Scientist: Our starting design is a 91-residue minibinder against VacJ from Burkholderiales.

Target: MSDFPRFTINRHLIVLLPKQPVLDWIMRVDPMPPAGLTLEELRQEQDAFLVSDASLEGIEDAERWVHRRWKMFFELFVGNWYTDESWWPKNRTLKMFKEWFDVQYHSMVWDLAATVPIEHEDWE

Starting design: GKEEEIEMNKALLAMAESMTKYIRKNVRELRREFVEAVDDAMDEIGGFSEEEKKKILKQAFKEFNAAAKRAVVYLIVMASRAKKEIEELEQ

Predicted starting complex, target first:
Amino acid sequence: MSDFPRFTINRHLIVLLPKQPVLDWIMRVDPMPPAGLTLEELRQEQDAFLVSDASLEGIEDAERWVHRRWKMFFELFVGNWYTDESWWPKNRTLKMFKEWFDVQYHSMVWDLAATVPIEHEDWE
Amino acid sequence: GKEEEIEMNKALLAMAESMTKYIRKNVRELRREFVEAVDDAMDEIGGFSEEEKKKILKQAFKEFNAAAKRAVVYLIVMASRAKKEIEELEQ
């Protein structure tokens, strides 16, 4: 068996997890929201972000890294729900971002698809 | 009856789970096909600058992503409700 999984990759993993204010926003702005959507259900399907392993030295550093870029992450998250910017929350601040999201961080990421190269989708 | 209602919810659950798996497995391919179709349409119409094409394709990409996200969440809710209903009826 020469197909043993490779060791960890030179990436760290960040997930942005919604808190109750995100759910409240979805239920408020969408005229046809998923009826009975719970926060637990909302948290099941979230994007994961790979970042360079040179960028982060632990969970506190990951939180600072995300918080320094909070505006981009806020817009990415809400735009992945609704592309109409008039539906986006107004007067966004870093304080609001911290109330709306938790940062999840994992420093050891394994690529178990050793024989299948990573492809980047060309969307530019 | 009760038994017919259980079978209906089992069918809904199976459908929701199957569609979720389909979307998760195929979202990249479907998105590429959608964006390519928009690009082809612009070529047929003509008169779009390269900057206009880039903007429209980027918007199409975003619209597809948002629709797919909402679709998966709706299916997750449908599956959850069907599971709960089956459990309640089988008590």
């Amino acid at each position: 068996m020469s197909d043993f999984p490779r060791f960890t990759i030179n990436r760290h993993l960040i997930v942005l997890l919604p808190k109750q204010p995100v759910l409240d926003w979805i239920m408020r702005v969408d005229p046809m929201p998923p009826a009975g959507l719970t926060l637990e259900e909302l948290r099941q399907e979230q994007d994961a972000f790979l970042v360079s392993d040179a960028s982060l030295e632990g969970i506190e550093d990951a939180e600072r890294w995300v918080h320094r870029r909070w505006k981009m992450f806020f817009e990415l998250f809400v735009g992945n729900w609704y592309t109409d910017e008039s539906w986006w929350p107004k007067n966004r601040t870093l304080k609001m971002f911290k109330e709306w999201f938790d940062v999840q961080y994992h420093s050891m990421v394994w690529d178990l698809a050793a024989t299948v190269p990573i492809e980047h989708e060309d969307w530019e | 009856g009760k038994e017919e209602e259980i079978e209906m919810n089992k069918a809904l659950l199976a459908m929701a789970e199957s569609m979720t798996k389909y979307i998760r497995k195929n979202v990249r391919e479907l998105r590429r096909e959608f964006v390519e179709a928009v690009d082809d349409a612009m070529d047929e119409i003509g008169g779009f600058s390269e900057e206009e094409k880039k903007k429209i394709l980027k918007q199409a990409f975003k619209e597809f992503n948002a629709a797919a996200k909402r679709a998966v969440v709706y299916l997750i809710v449908m599956a959850s409700r069907a599971k709960k209903e089956i459990e309640e009826l089988e008590q």

How does it sit?

Colleague: The structures and effects we discuss are all computed rather than measured. Binder helix 1 offers arginines to target E45, E119 and E121. Helix 2 runs across target W123, T83 and W81 toward P34, L37 and E41. Each mutant is compared with the template, the best design so far.

Scientist: Take binder replacements Y to F at position 74 and V to A at position 77. The tyrosine hydrogen-bonds to the target's M32 backbone and rests on P33 and P34; the valine touches L37.

Colleague: The pair is predicted to be neutral, so the template stays. Phenylalanine keeps target P34 and alanine still reaches L37, suggesting that the hydroxyl and larger valine are dispensable here.

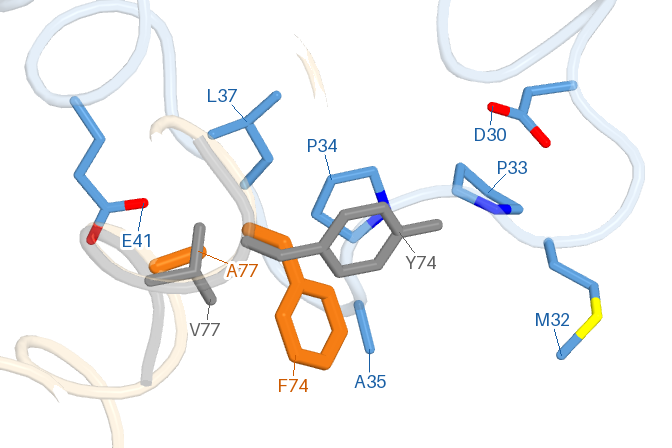
V to A at position 77 and Y to F at position 74 near target M32, P34 and L37, with old side chains gray, new ones orange and target residues blue. Throughout, dashed lines are the polar contacts of just the one model drawn; only those that persist from model to model count as bonds in the text.

Scientist: What about R to Y at position 32, V to D at position 73 and Y to F at position 74? The arginine grazes target E121, the valine sits against L37 and W81, and the tyrosine meets M32, P33 and P34.

Colleague: That is predicted to be severely harmful, and no reliable placement of the binder emerges. Forcing a charged aspartate against nonpolar surface is a plausible cause, though it isn't tested alone.

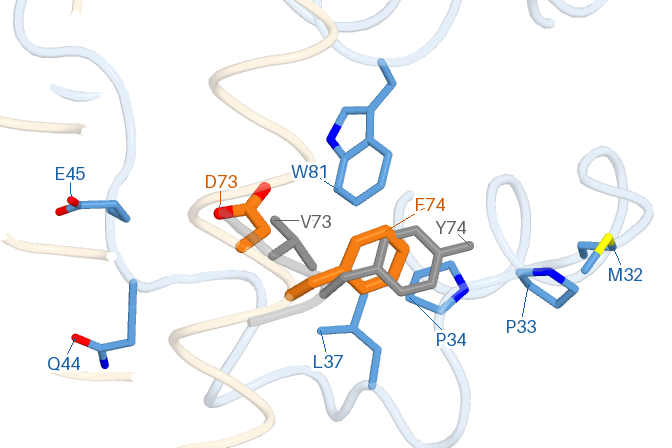
Y to F at position 74 and V to D at position 73, with target P34, L37 and W81.

Scientist: Consider R to M at position 31, F to Y at position 61 and I to G at position 76. The arginine pairs with target E121, the phenylalanine touches E121 and W123, and the isoleucine meets E41 and Q44.

Colleague: This mutant is predicted to be deleterious. Tyrosine keeps target W123, but methionine and glycine make no lasting contact. Other binder arginines take over E121, so the lost packing at 76, or glycine's tendency to loosen helices, may matter more.

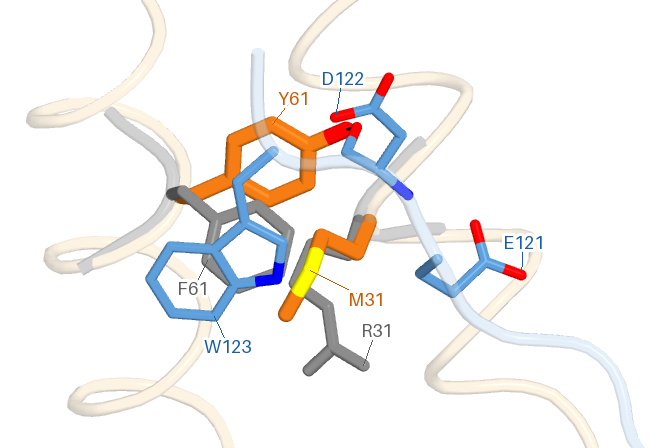
F to Y at position 61 and R to M at position 31, with target E121 and W123.

Scientist: And K to R at position 69 with R to T at position 70? Both old residues lie against target W81. The lysine hydrogen-bonds to the E45 backbone, while the arginine bonds to the W81 backbone and touches Y82.

Colleague: Together they are predicted to be harmful. The new arginine keeps the lysine's contacts and adds a salt bridge to target D47, but threonine only brushes W81. It is probably too short to do the old arginine's job.

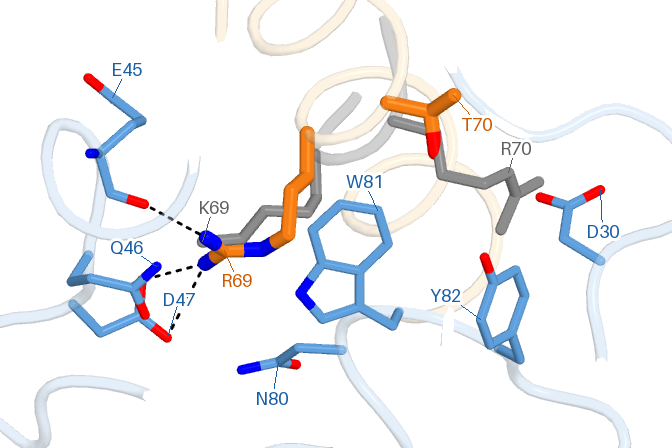
K to R at position 69 and R to T at position 70, with target D47, W81 and Y82.

Scientist: Suppose we make Q to Y at position 59, F to Q at position 61 and K to Y at position 69. The glutamine skims target T83, the phenylalanine meets E121 and W123, and the lysine holds E45 and W81.

Colleague: The combination is predicted to be deleterious. Tyrosine 59 still skims target T83, glutamine hydrogen-bonds to W123, and tyrosine 69 adds a bond to Q46. However, binder R70 loses target Y82. That loss, or removing a positive charge near acidic residues, may outweigh the new bonds.

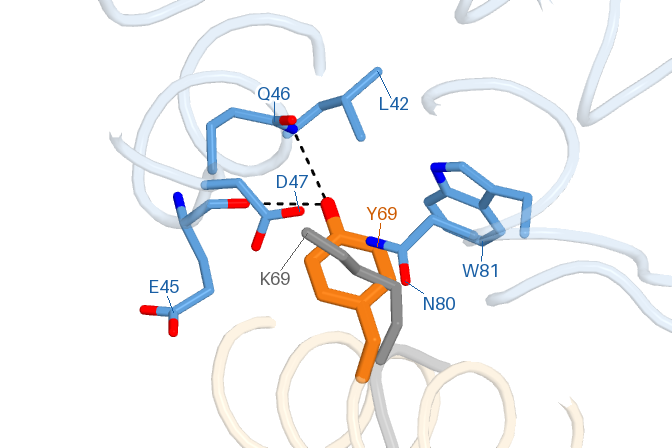
K to Y at position 69, with target E45, Q46 and W81.

Scientist: How about D to K at position 39, V to A at position 77 and S to D at position 80? The aspartate has no stable target contact, the valine touches L37, and the serine hydrogen-bonds to E41.

Colleague: These are predicted to be beneficial, and the mutant becomes the template. Lysine makes no lasting contact, alanine skims target L37 and E41, and aspartate sits against E41 despite their like charges, none of which explains the gain. A small shift might: binder A66 and Y74 now reach target W81, and Y74 trades its M32 bond for one to D30.

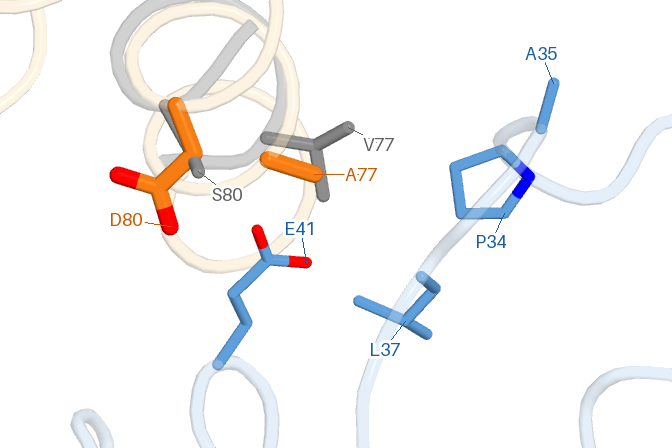
V to A at position 77 and S to D at position 80, with target L37 and E41.

Scientist: Now V to W at position 73 and A to Y at position 77. The valine nestles among target L37, L42 and W81; the alanine lightly meets L37 and E41.

Colleague: The effect is predicted to be strongly harmful. Both rings reach target P34 and make backbone hydrogen bonds, but binder A66 and K69 lose target W81, and binder R70 loses Y82. The bulk probably levers the helix out of place.

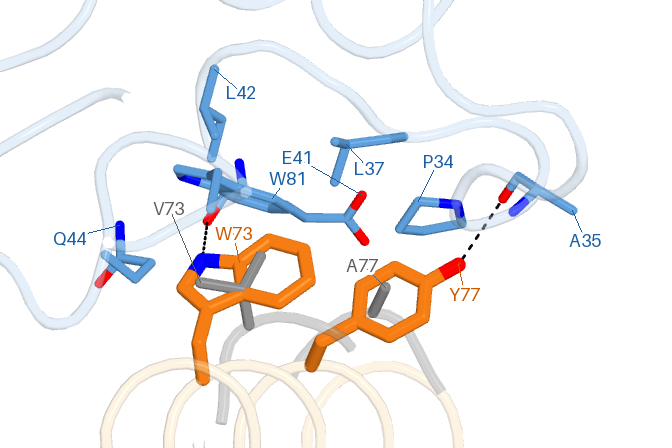
V to W at position 73 and A to Y at position 77, with target P34, L37 and W81.

Scientist: What of K to N at position 58, K to Y at position 69 and R to Y at position 81? Lysine 58 touches target W123, lysine 69 engages E45, W81 and now D47, and the arginine bonds to the A35 backbone.

Colleague: This set is predicted to be highly deleterious. Asparagine hardly reaches target W123, and tyrosine 81 has no stable contact. Tyrosine 69 bonds to Q46 but forfeits the D47 salt bridge, while binder A66 and Y74 lose target W81. Both mutants with tyrosine at 69 fare badly, hinting that it disturbs this patch.

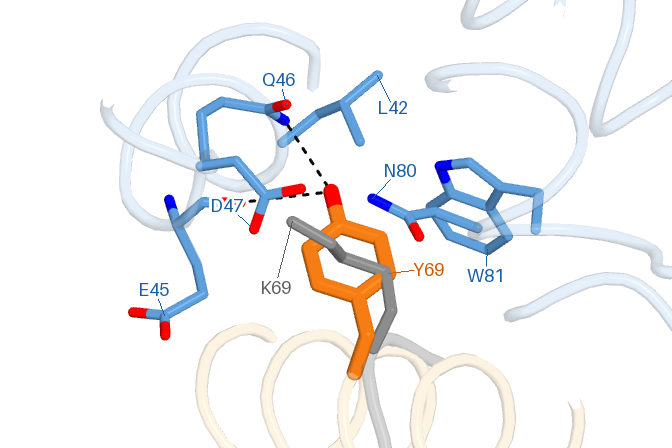
K to Y at position 69, with target Q46, D47 and W81.

Scientist: Take E to R at position 63, R to K at position 70 and A to V at position 77. The glutamate hydrogen-bonds to target T83, the arginine holds W81 and Y82, and the alanine grazes L37 and E41.

Colleague: They are predicted to be harmful. Arginine 63 touches target T83 without bonding, lysine keeps W81 but loses Y82, and valine meets L37. The contacts to target D30 and D47 also vanish, so the earlier shift may be undone.

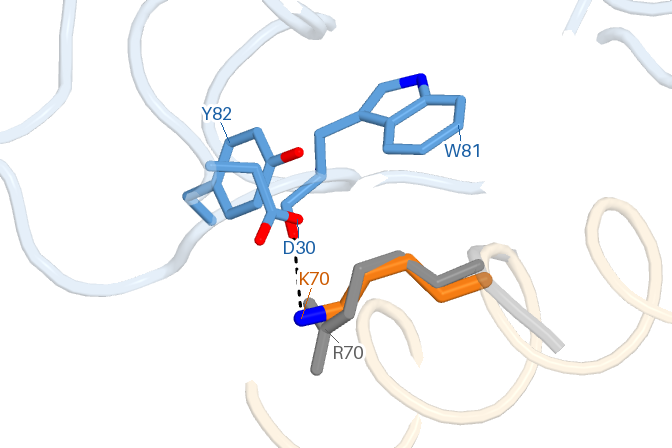
R to K at position 70, with target W81 and Y82.

Scientist: And Y to R at position 74, D to S at position 80 and E to K at position 87? The tyrosine engages target D30, P34 and W81, the aspartate abuts E41, and the glutamate has no regular partner.

Colleague: The result is predicted to be neutral, leaving the template unchanged. Arginine gains a salt bridge to target D30 and a bond to the M32 backbone, but loses W81, perhaps an even trade. Serine bonds to E41 again, and lysine stays unengaged.

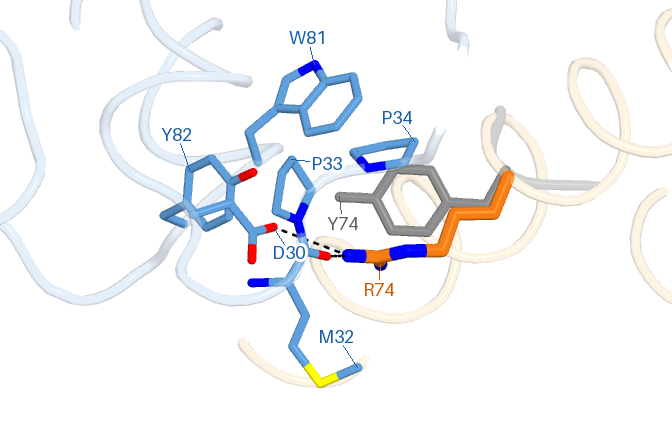
Y to R at position 74, with target D30, M32, P34 and W81.

Scientist: Consider E to A at position 63, K to R at position 69 and R to A at position 81. The glutamate bonds to target T83, the lysine holds E45, D47 and W81, and the arginine bonds to the A35 backbone.

Colleague: This mutant is predicted to be harmless but no improvement, so the template stands. Arginine preserves the lysine's contacts, while the alanines give up both hydrogen bonds, which seem expendable. That also points to threonine 70 as the earlier problem when arginine occupied 69.

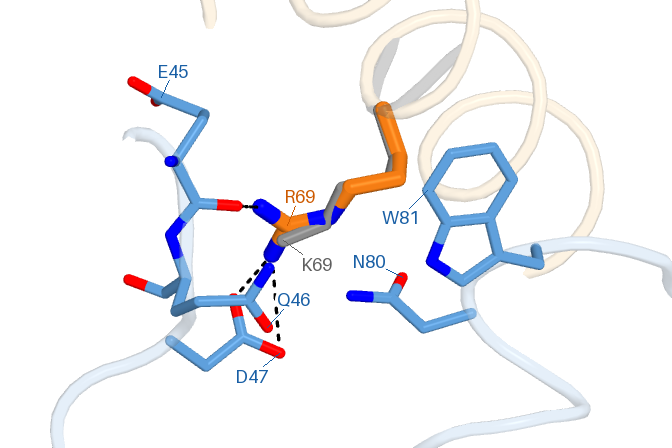
K to R at position 69, with target E45, D47 and W81.

Scientist: What happens with R to L at position 28 and I to M at position 76? The arginine pairs with target E119, and the isoleucine rests against E41 and Q44.

Colleague: The pair is predicted to be deleterious. Methionine keeps the same partners, whereas leucine just brushes target E121. The missing salt bridge is the likelier cause.

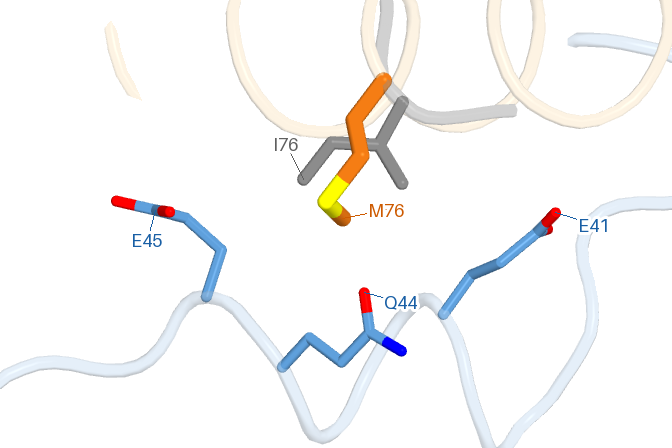
I to M at position 76, with target E41 and Q44.

Scientist: How about N to I at position 65 with Y to F at position 74? The asparagine grazes target N80; the tyrosine bonds to D30 and touches P34 and W81.

Colleague: These are predicted to be helpful, and both enter the template. Isoleucine settles against target N80, and phenylalanine contacts I26, D30, P33, P34 and W81. Better nonpolar packing is a reasonable explanation, though phenylalanine's earlier appearance in a neutral mutant cautions against crediting it alone.

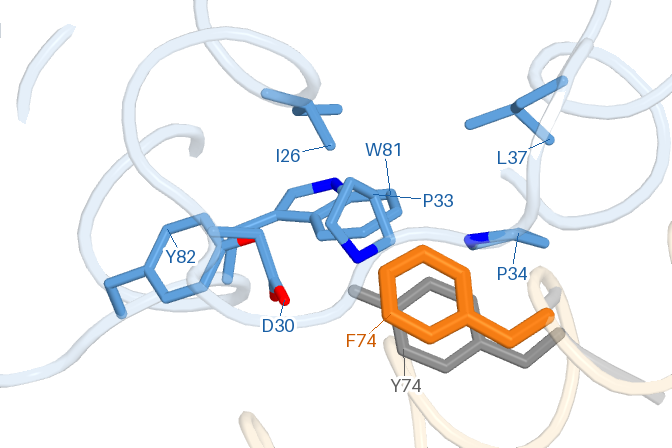
Y to F at position 74, with target I26, D30, P33, P34 and W81.

Scientist: Now V to R at position 27 and F to H at position 61. The valine has no lasting target contact, and the phenylalanine lies against W123.

Colleague: Both are carried forward, as the mutant is predicted to be beneficial. Arginine forms a salt bridge with target E45, and histidine keeps W123. Binder R32 also gains target E119, and binder I65 reaches W123. Added charge pairing plausibly contributes.

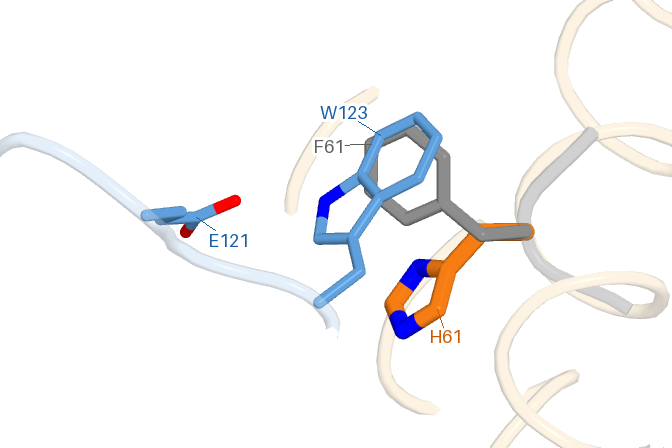
F to H at position 61, with target E121 and W123.

Scientist: And R to M at position 27, H to Y at position 61 and F to Y at position 74? The arginine pairs with target E45, the histidine touches W123, and the phenylalanine meets D30, P33, P34 and W81.

Colleague: That is predicted to be harmful. Methionine loses target E45, tyrosine 61 keeps W123, and tyrosine 74 bonds to D30 and Y82 but leaves P33. The new hydrogen bonds apparently don't repay the lost salt bridge and packing.

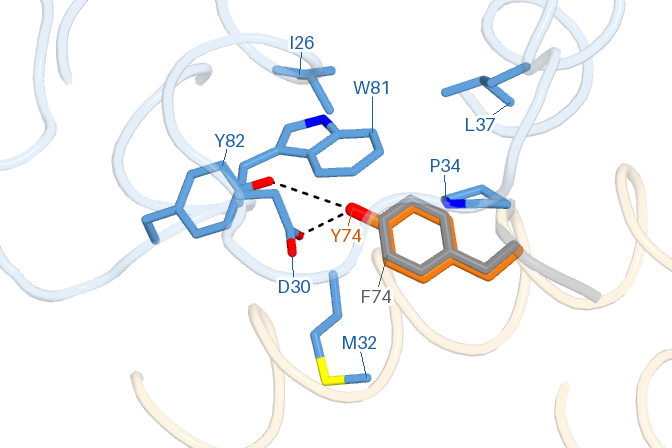
F to Y at position 74, with target D30, P34, W81 and Y82.

Scientist: What about K to L at position 62, A to S at position 66 and I to S at position 76? The lysine skims target T83 and W123, the alanine touches W81, and the isoleucine meets E41 and Q44.

Colleague: The trio is predicted to be deleterious. Leucine rests on target W123 and serine 66 bonds to the W81 backbone, but serine 76 loses contact. As with glycine there, a small residue probably leaves too little to pack.

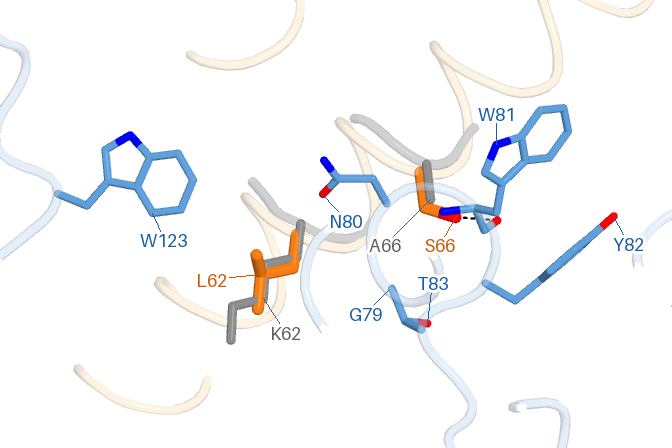
A to S at position 66 and K to L at position 62, with target T83, W81 and W123.

Scientist: Which design comes out best?

Colleague: The standing template, with binder R27, K39, H61, I65, F74, A77 and D80. It is predicted to be far better than the start, with a confidently modelled interface.

Final design: GKEEEIEMNKALLAMAESMTKYIRKNRRELRREFVEAVKDAMDEIGGFSEEEKKKILKQAHKEFIAAAKRAVVFLIAMADRAKKEIEELEQ

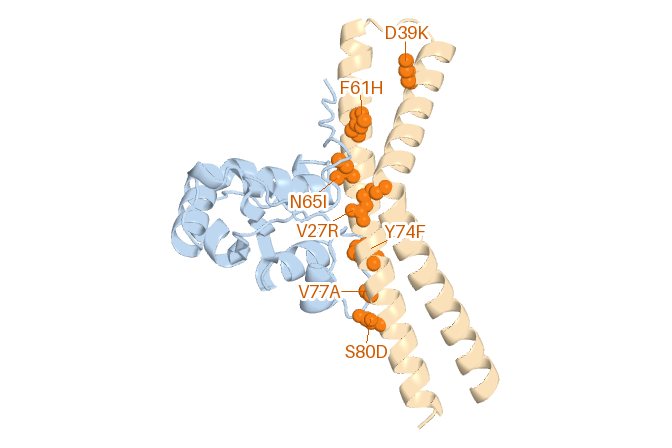
The whole final complex, target pale blue and binder pale orange, with side chains that differ from the start as orange spheres.

Scientist: So what does this target want?

Colleague: Most replacements come in groups, so individual preferences are inferences. The predictions favor arginines at binder positions 24, 27, 28, 31 and 32, facing target E45, E119 and E121. Around target W81, they favor alanine at 66, lysine or arginine at 69, arginine at 70, valine at 73 and phenylalanine at 74. Histidine at 61 and isoleucine at 65 suit target W123 and N80, while isoleucine at 76 and a small alanine at 77 suit the stretch from P34 to Q44.

They disfavor aspartate at 73, large rings at 73 and 77 together, tyrosine at 69, shortening 70 or 76, and removing helix 1 arginines. Extra hydrogen bonds appear to count for little when they come at the cost of salt bridges or the fit around target W81.